Nanobody variants against a Rap1a immunity protein domain

The target is a Rap1a immunity protein domain-containing protein from Alcaligenaceae. Its site combines helices and neighbouring loops, with a mix of charged, aromatic and aliphatic side chains.

Target sequence: MKKYLAMILIAASPLTTVLAQNVPTAGVTTEAMIQLCKSRTDIESQTFCYGFGEGVYQGYQLGRDPKAAPTVCLPPKGVSRDEVLAEFIKWAMERPQYLQEKAAVTIMRFLPVRFPC

Starting nanobody: QVQLQESGGGLVQPGSSLRLSCAASGFTFSKHDMHWVRQAPGKGPEWVSIIVSDDNATNYATSVKGRFSISRDNPSKTLYLQMNSLRPEDSAVYYCARVAPFGKPFSTLRLLFDYRGQGTQVTVSS

In silico complex, binder last:
């Protein structure tokens, strides 16, 4: 009547460490994100970059004061993520003062300029 | 409106070649990276290939590298996938795609891409 506690280990598995192997853990600066995200043919890097930018935008939406006017207004017909990402990279590379900032901050500087209300 | 129409699939034997086409309209085709994505029955979508809009740089999933070749013709707004040395595991519905619009959350590769066509079936059977 021996119990295998470890089994239930649900252990899950190494799969519980599901981080994408190519996603940098230290890449929170604008510069690091640009270097990762300009790898245009690497689907893993591009997917991370799209998710990061979307997460920043969704965080802005979630944290908005509903009484305040919005500062970012996406077009009703939409805009593709690859277009937004390429525009962000170009915009940020022209502004070296932002390269050492957190990427999320620089994205939130960019979005109101690109998508004004 | 954005439209994508895939064609060129079929039933072939292992080792055969097929060339898929994707006719695009309703957007500035030359400004967008284009992808091929495939989905076999009972499986999630699998990314196959990209061609970058700026310089036509390409990449492929490891499962197809060396056998498949993506290309585009911007004047005709057409994307192609040349598939050589086809194997039974290449059997799937093939979609051409742009990346989905910014401002919508996504949790899977399926939601990453904007599928506008019905796809084209490729069946490789011995």
């Amino acid at each position: 009547m021996k119990k295998y506690l470890a089994m239930i280990l649900i252990a899950a598995s190494p799969l519980t460490t599901v981080l994408a192997q190519n996603v940098p853990t230290a890449g929170v600066t604008t510069e690091a994100m640009i270097q990762l995200c300009k790898s245009r043919t690497d689907i893993e890097s591009q997917t991370f970059c799209y998710g990061f930018g979307e997460g920043v935008y969704q965080g802005y939406q979630l944290g908005r004061d509903p009484k305040a006017a919005p500062t970012v207004c996406l077009p009703p017909k939409g805009v593709s993520r690859d277009e937004v990402l390429a525009e962000f990279i170009k915009w940020a590379m022209e502004r070296p003062q932002y390269l050492q900032e957190k990427a999320a901050v620089t994205i939130m500087r960019f979005l109101p300029v690109r998508f004004p209300c | 409106q954005v439209q994508l129409q895939e064609s060129g699939g079929g039933l072939v034997q292992p080792g055969s070649s097929l060339r898929l086409s994707c006719a695009a309209s309703g957007f500035t085709f030359s400004k967008h990276d284009m992808h091929w994505v495939r989905q076999a029955p009972g499986k999630g979508p699998e990314w196959v290939s990209i061609i970058v809009s700026d310089d036509n740089a390409t990449n492929y999933a490891t499962s197809v590298k060396g056998r498949f070749s993506i290309s585009r013709d911007n004047p005709s707004k057409t994307l192609y996938l040349q598939m050589n040395s086809l194997r039974p595991e290449d059997s799937a519905v093939y979609y051409c795609a742009r990346v989905a619009p910014f401002g919508k959350p996504f949790s899977t590769l399926r939601l990453l891409f904007d599928y506008r066509g019905q796809g084209t079936q490729v069946t490789v059977s011995s």

All structures and binding outcomes here come from computer modelling rather than measurement. Numbering is sequential along each chain, not by an antibody scheme. Target residues are labelled as such, and all others belong to the nanobody. Each variant is built on the template, the best design so far, and its changes carry forward only where stated.

1. Asp54 in CDR2 forms a salt bridge with target Arg40, and Pro101 in CDR3 makes a backbone hydrogen bond to target Arg81. Can Asp54→Trp with Pro101→Glu be regarded as beneficial for engaging the target? Prediction: No, the pair is strongly detrimental. No reliable bound arrangement emerges. Losing the salt bridge may contribute, but the two effects cannot be separated.

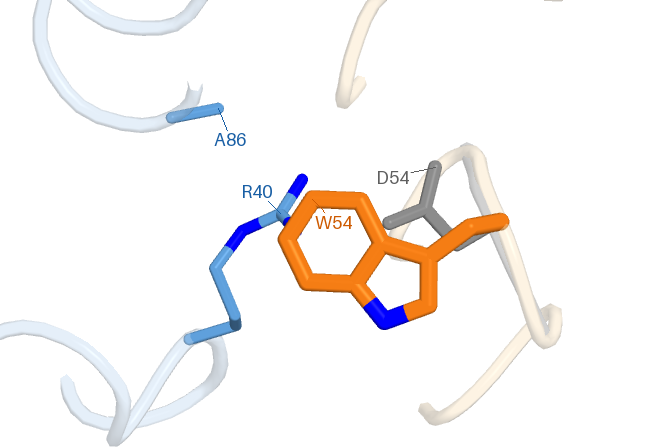
Asp54→Trp is overlaid on the template's pose, with the old side chain gray, the new one orange, and target Arg40 and Ala86 blue. Only one of the repeated predictions is pictured each time, with dashes for its possible hydrogen bonds; only those that persist from model to model count as bonds in the text.

2. Pro101 contacts only target Arg81. Is binding better after Pro101→Leu, or not? Prediction: Better, yes. Leu101 keeps the backbone bond and lies against target Gly78, Val79 and Ser80. Replacing the rigid proline may let CDR3 settle along this loop, although some contacts elsewhere are lost. This variant becomes the template.

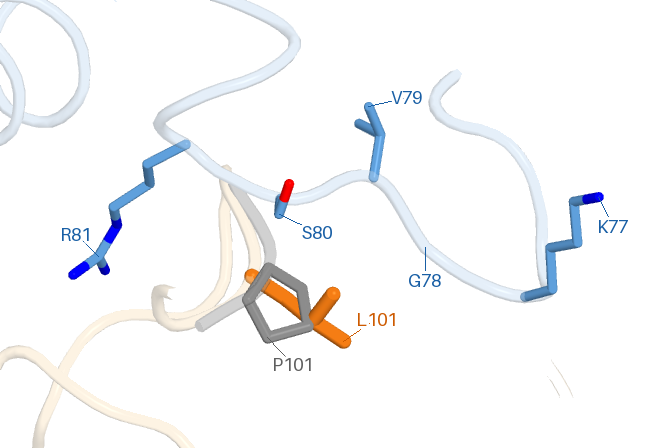
Pro101→Leu is shown beside target residues Lys77 to Arg81.

3. Phe113 in CDR3 only grazes target Ile43. What is the expected outcome of Phe113→Ile? Prediction: Likely much impaired relative to the template. Ile113 has no lasting target contact, and Phe102 loses touch with target Glu54. These small losses hardly explain the drop, so the ring may support the shape of CDR3.

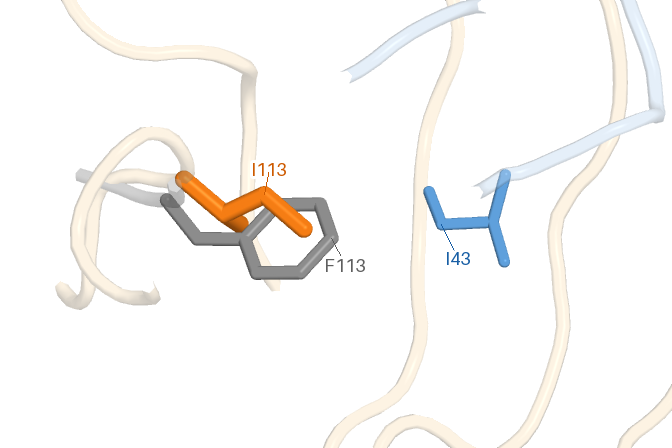
Phe113→Ile is shown with target Ile43.

4. Phe106 in CDR3 rests against target Arg81. Consider Phe106→Gln. Does it raise, lower or preserve binding? Prediction: Roughly preserves it. Gln106 makes no persistent contact, suggesting that the ring's packing adds little in this template.

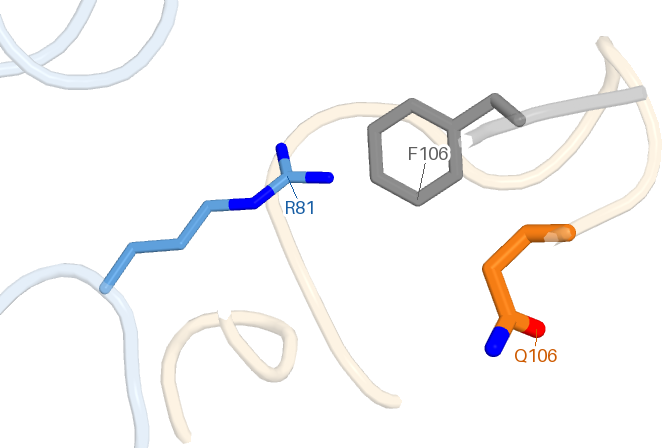
Phe106→Gln is shown with target Arg81.

5. The backbone of Gly103 in CDR3 hydrogen-bonds to target Glu54. Can Gly103→Val be regarded as beneficial? Prediction: No, it is highly detrimental. Val103 trades that bond for packing against target Gly78, while Ala100, Leu101 and Phe102 each lose a contact. A branched side chain probably distorts a turn that flexible glycine allows.

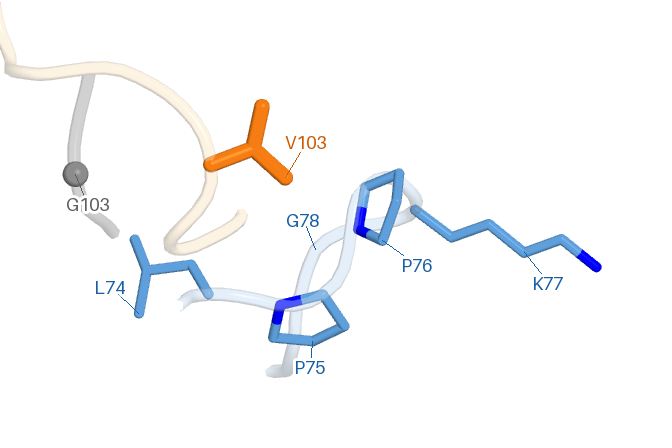
Gly103→Val is shown near target residues Leu74 to Gly78, with the template overlaid on the new pose.

6. Ala100 in CDR3 bonds to target Arg81, backbone to backbone. Is binding better after Ala100→Phe, or not? Prediction: No, it is far worse. Phe100 still hydrogen-bonds to that arginine, but the backbone pairing is gone and Phe102 leaves target Gly53. The added bulk seems to displace the loop.

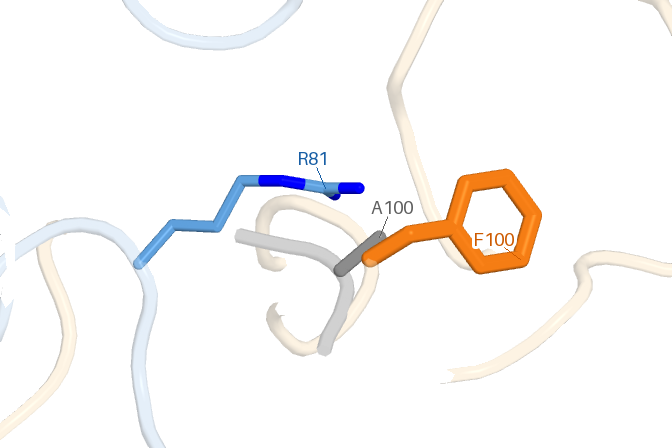
Ala100→Phe is shown with target Arg81.

7. Val99 in CDR3 nestles against target Tyr50, Arg81 and Asp82. What outcome is expected from Val99→Pro? Prediction: Likely severely impaired. Pro99 only brushes the last two, and both Ala100 and Leu101 lose their original backbone bonds to target Arg81. Proline's constrained backbone probably misaligns the residues that follow.

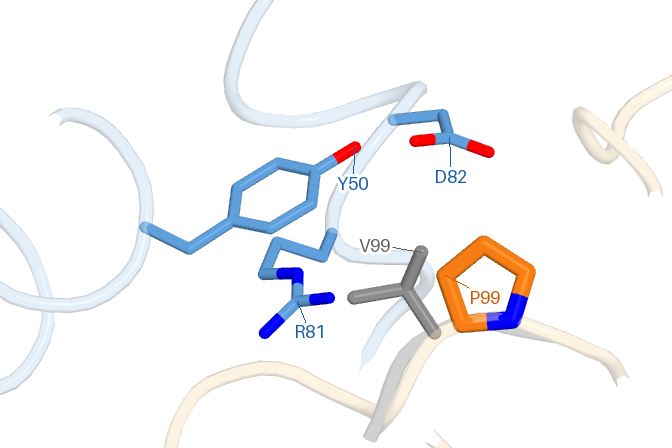
Val99→Pro is shown with target Tyr50, Arg81 and Asp82.

8. Asp54 pairs its negative charge with target Arg40. Does Asp54→Gln raise, lower or preserve binding? Prediction: Lowers it. Neutral Gln54 offers a hydrogen bond in place of the salt bridge, which suggests that the charge itself matters.

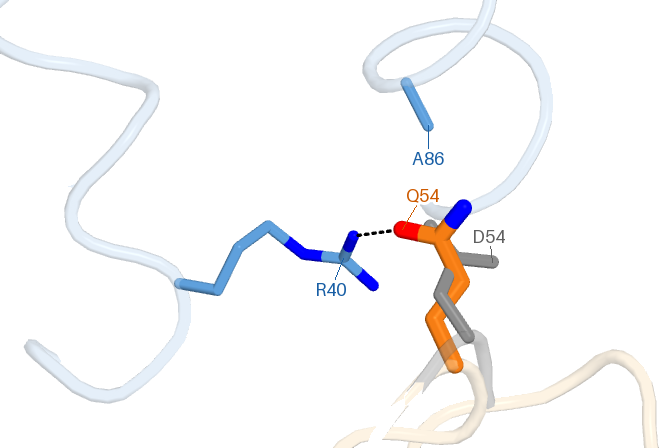
Asp54→Gln is shown with target Arg40 and Ala86.

9. Leu101 touches target Gly78, Val79 and Ser80 and bonds to target Arg81. Can Leu101→Asp be regarded as beneficial? Prediction: No, it is essentially inconsequential. Asp101 retains all but the serine contact, with gains and losses elsewhere. Leucine's earlier advantage may therefore owe more to removing proline than to adding hydrophobicity.

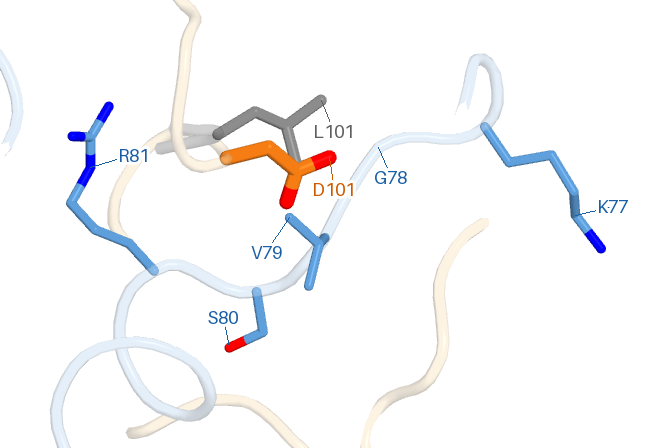
Leu101→Asp is shown beside target residues Lys77 to Arg81.

10. Val99 meets target Tyr50, Arg81 and Asp82, while Gly103 bonds to target Glu54. Is binding better after Val99→Tyr with Gly103→His, or not? Prediction: No, it is worse. Tyr99 keeps only target Tyr50, and His103 shifts to target Tyr57 and Leu74. Phe102 loses target Gly53 and Val84, so either larger residue may be unseating it.

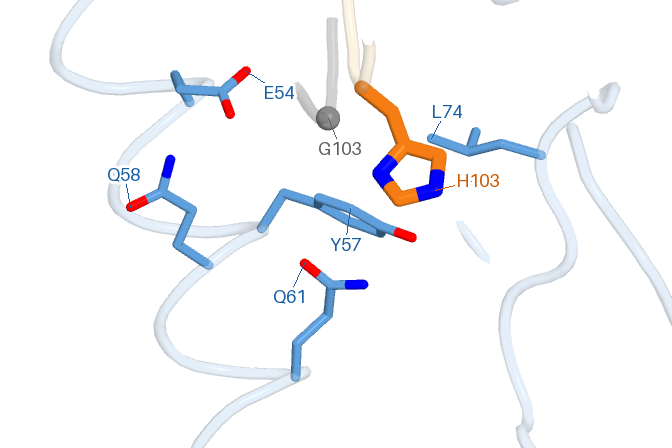
Gly103→His is shown with target Glu54, Tyr57, Gln58, Gln61 and Leu74.

11. The nanobody's Leu111, in CDR3, has no stable contact with the target. What is the expected outcome of Leu111→Glu? Prediction: Likely improved relative to the template. Glu111 gains a backbone hydrogen bond to target Arg81. Gly103 regains a bond to target Gln58, and Phe106 regains packing against target Tyr50 and Gly51, so the benefit may come indirectly through loop shape. This variant becomes the template.

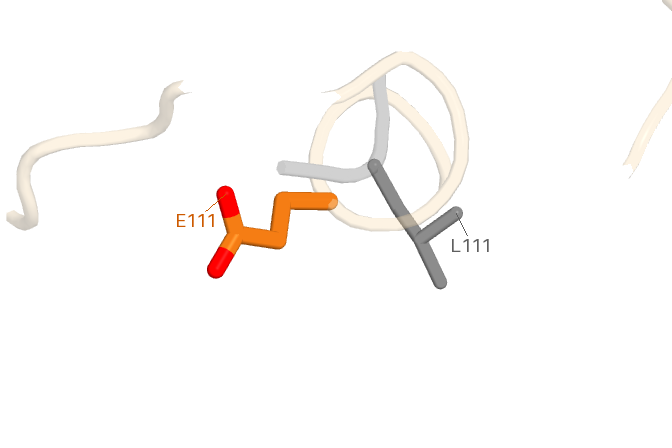
Leu111→Glu is shown with no target residue near enough to draw.

12. The backbone of Gly103 bonds to target Glu54 and Gln58, and that of Lys104 to target Glu54 and Arg81. Consider Gly103→Pro with Lys104→Gly. Does the pair raise, lower or preserve binding? Prediction: Lowers it sharply. The complex cannot be modelled with confidence. Proline lacks a backbone hydrogen-bond donor and glycine adds flexibility, so either could upset the turn.

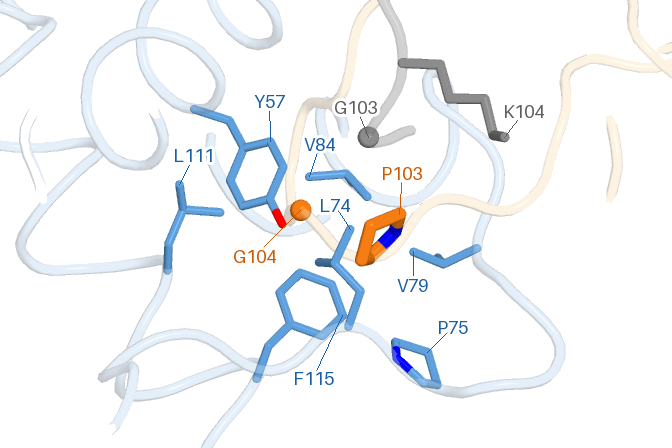
Gly103→Pro and Lys104→Gly are overlaid on the template's pose, with target residues including Tyr57, Leu74 and Val79.

13. Phe102 fills a pocket of target Gly53, Glu54, Tyr57, Leu74, Val79, Arg81, Val84 and Leu111, and Lys104 bonds to target Glu54 and Arg81. Can Phe102→Val with Lys104→Tyr be regarded as beneficial? Prediction: No, the pair is very detrimental. Val102 no longer reaches target Gly53, Glu54, Tyr57 or Leu111, and Tyr104 loses the bond to target Glu54. An underfilled pocket is a plausible cause, though neither change is isolated.

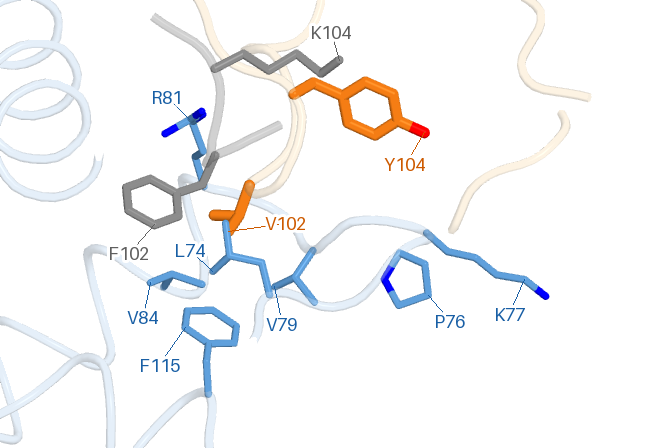
Phe102→Val and Lys104→Tyr are shown with target residues including Leu74, Val79, Arg81 and Val84.

14. Ala100 still pairs with the backbone of target Arg81. Is binding better after Ala100→Tyr, or not? Prediction: No, it is worse. The pairing survives, but Phe102 loses contact with target Glu54. The contacts explain little, although both aromatic replacements suggest that bulk is unwelcome here.

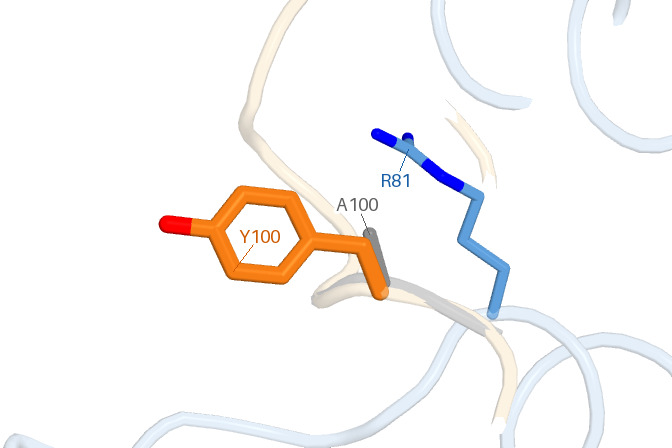
Ala100→Tyr is shown with target Arg81.

15. Lys104 engages target Glu54 and Arg81 through its backbone. What outcome is expected from Lys104→Arg? Prediction: Likely comparable to the template. Arg104 keeps both bonds, presumably because another long, positive side chain leaves the backbone undisturbed.

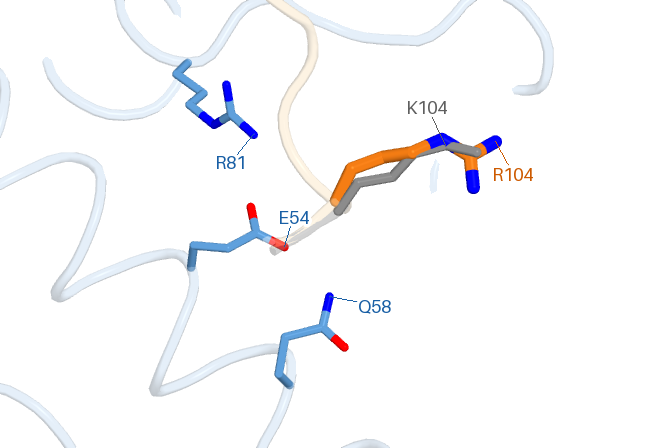
Lys104→Arg is shown with target Glu54, Gln58 and Arg81.

16. Ile50 in CDR2 touches target Thr41, while Phe102 occupies its pocket and pairs with the backbone of target Val79. Does Ile50→Leu with Phe102→Tyr raise, lower or preserve binding? Prediction: Lowers it greatly. Both positions keep their contacts, and Tyr102 adds a hydrogen bond to the backbone of target Gly53, so the contacts do not explain the loss. Burying a hydroxyl may be costly, but Leu50 could also be responsible.

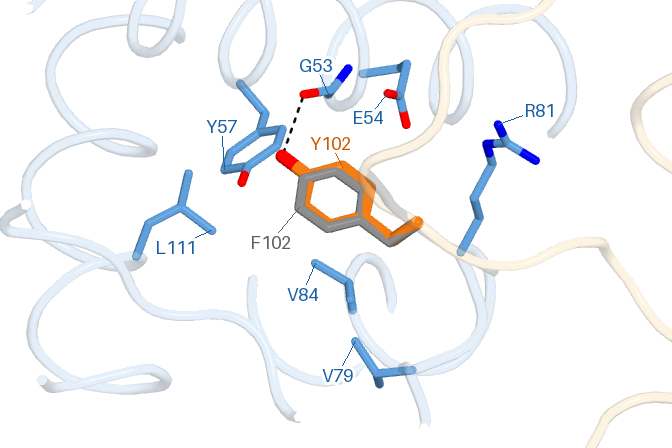
Phe102→Tyr is shown among target residues including Gly53, Tyr57, Val84 and Leu111.

17. Ala100 bonds to the backbone of target Arg81, whereas Asp114 in CDR3 has no consistent target contact. Can Ala100→Gly with Asp114→Ala be regarded as beneficial? Prediction: Yes, the pair is beneficial. Gly100 keeps the bond, Ala114 stays unengaged, and packing against target Tyr50 and Glu54 decreases. No new contact accounts for the gain, and either change might ease strain in the loop. Both are carried forward.

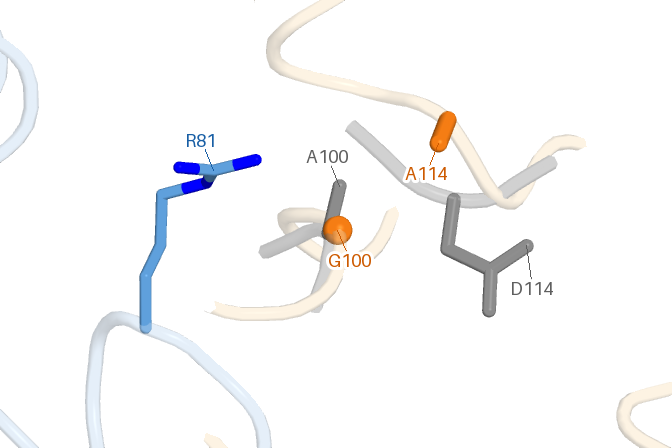
Ala100→Gly and Asp114→Ala are shown with target Arg81.

The best design overall is variant 17, which combines Ala100→Gly, Pro101→Leu, Leu111→Glu and Asp114→Ala. Its interface is modelled with confidence, and it is predicted to bind far better than the starting nanobody.

Final sequence: QVQLQESGGGLVQPGSSLRLSCAASGFTFSKHDMHWVRQAPGKGPEWVSIIVSDDNATNYATSVKGRFSISRDNPSKTLYLQMNSLRPEDSAVYYCARVGLFGKPFSTLRELFAYRGQGTQVTVSS

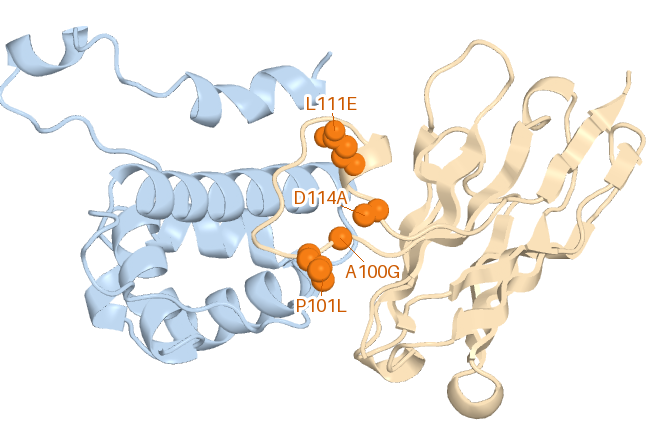
The final complex is shown with the target pale blue, the nanobody pale orange, and side chains that differ from the start as orange spheres.

The predictions favor a CDR3 that seats Phe102 in the largely hydrophobic pocket and offers backbone hydrogen bonds to target Glu54, Gln58, Val79 and Arg81. Around it they prefer Val99, a small residue at 100, leucine or aspartate over proline at 101, and Gly103. Position 104 accepts lysine or arginine, and 106 tolerates glutamine in the template tested. Glu111 and Phe113 are favored too, perhaps for loop shape, since neither makes a firm target contact in the final complex.

At a second patch, Asp33 and Asp54 form salt bridges with target Arg40, while Trp47, Ile50, Val52 and Asn59 cover target Arg40, Thr41 and Ile43. The predictions argue against neutralizing Asp54, placing proline at 99, or adding bulk at 100 or 103. Replacing Phe102 also looks risky, although that evidence comes only from paired changes.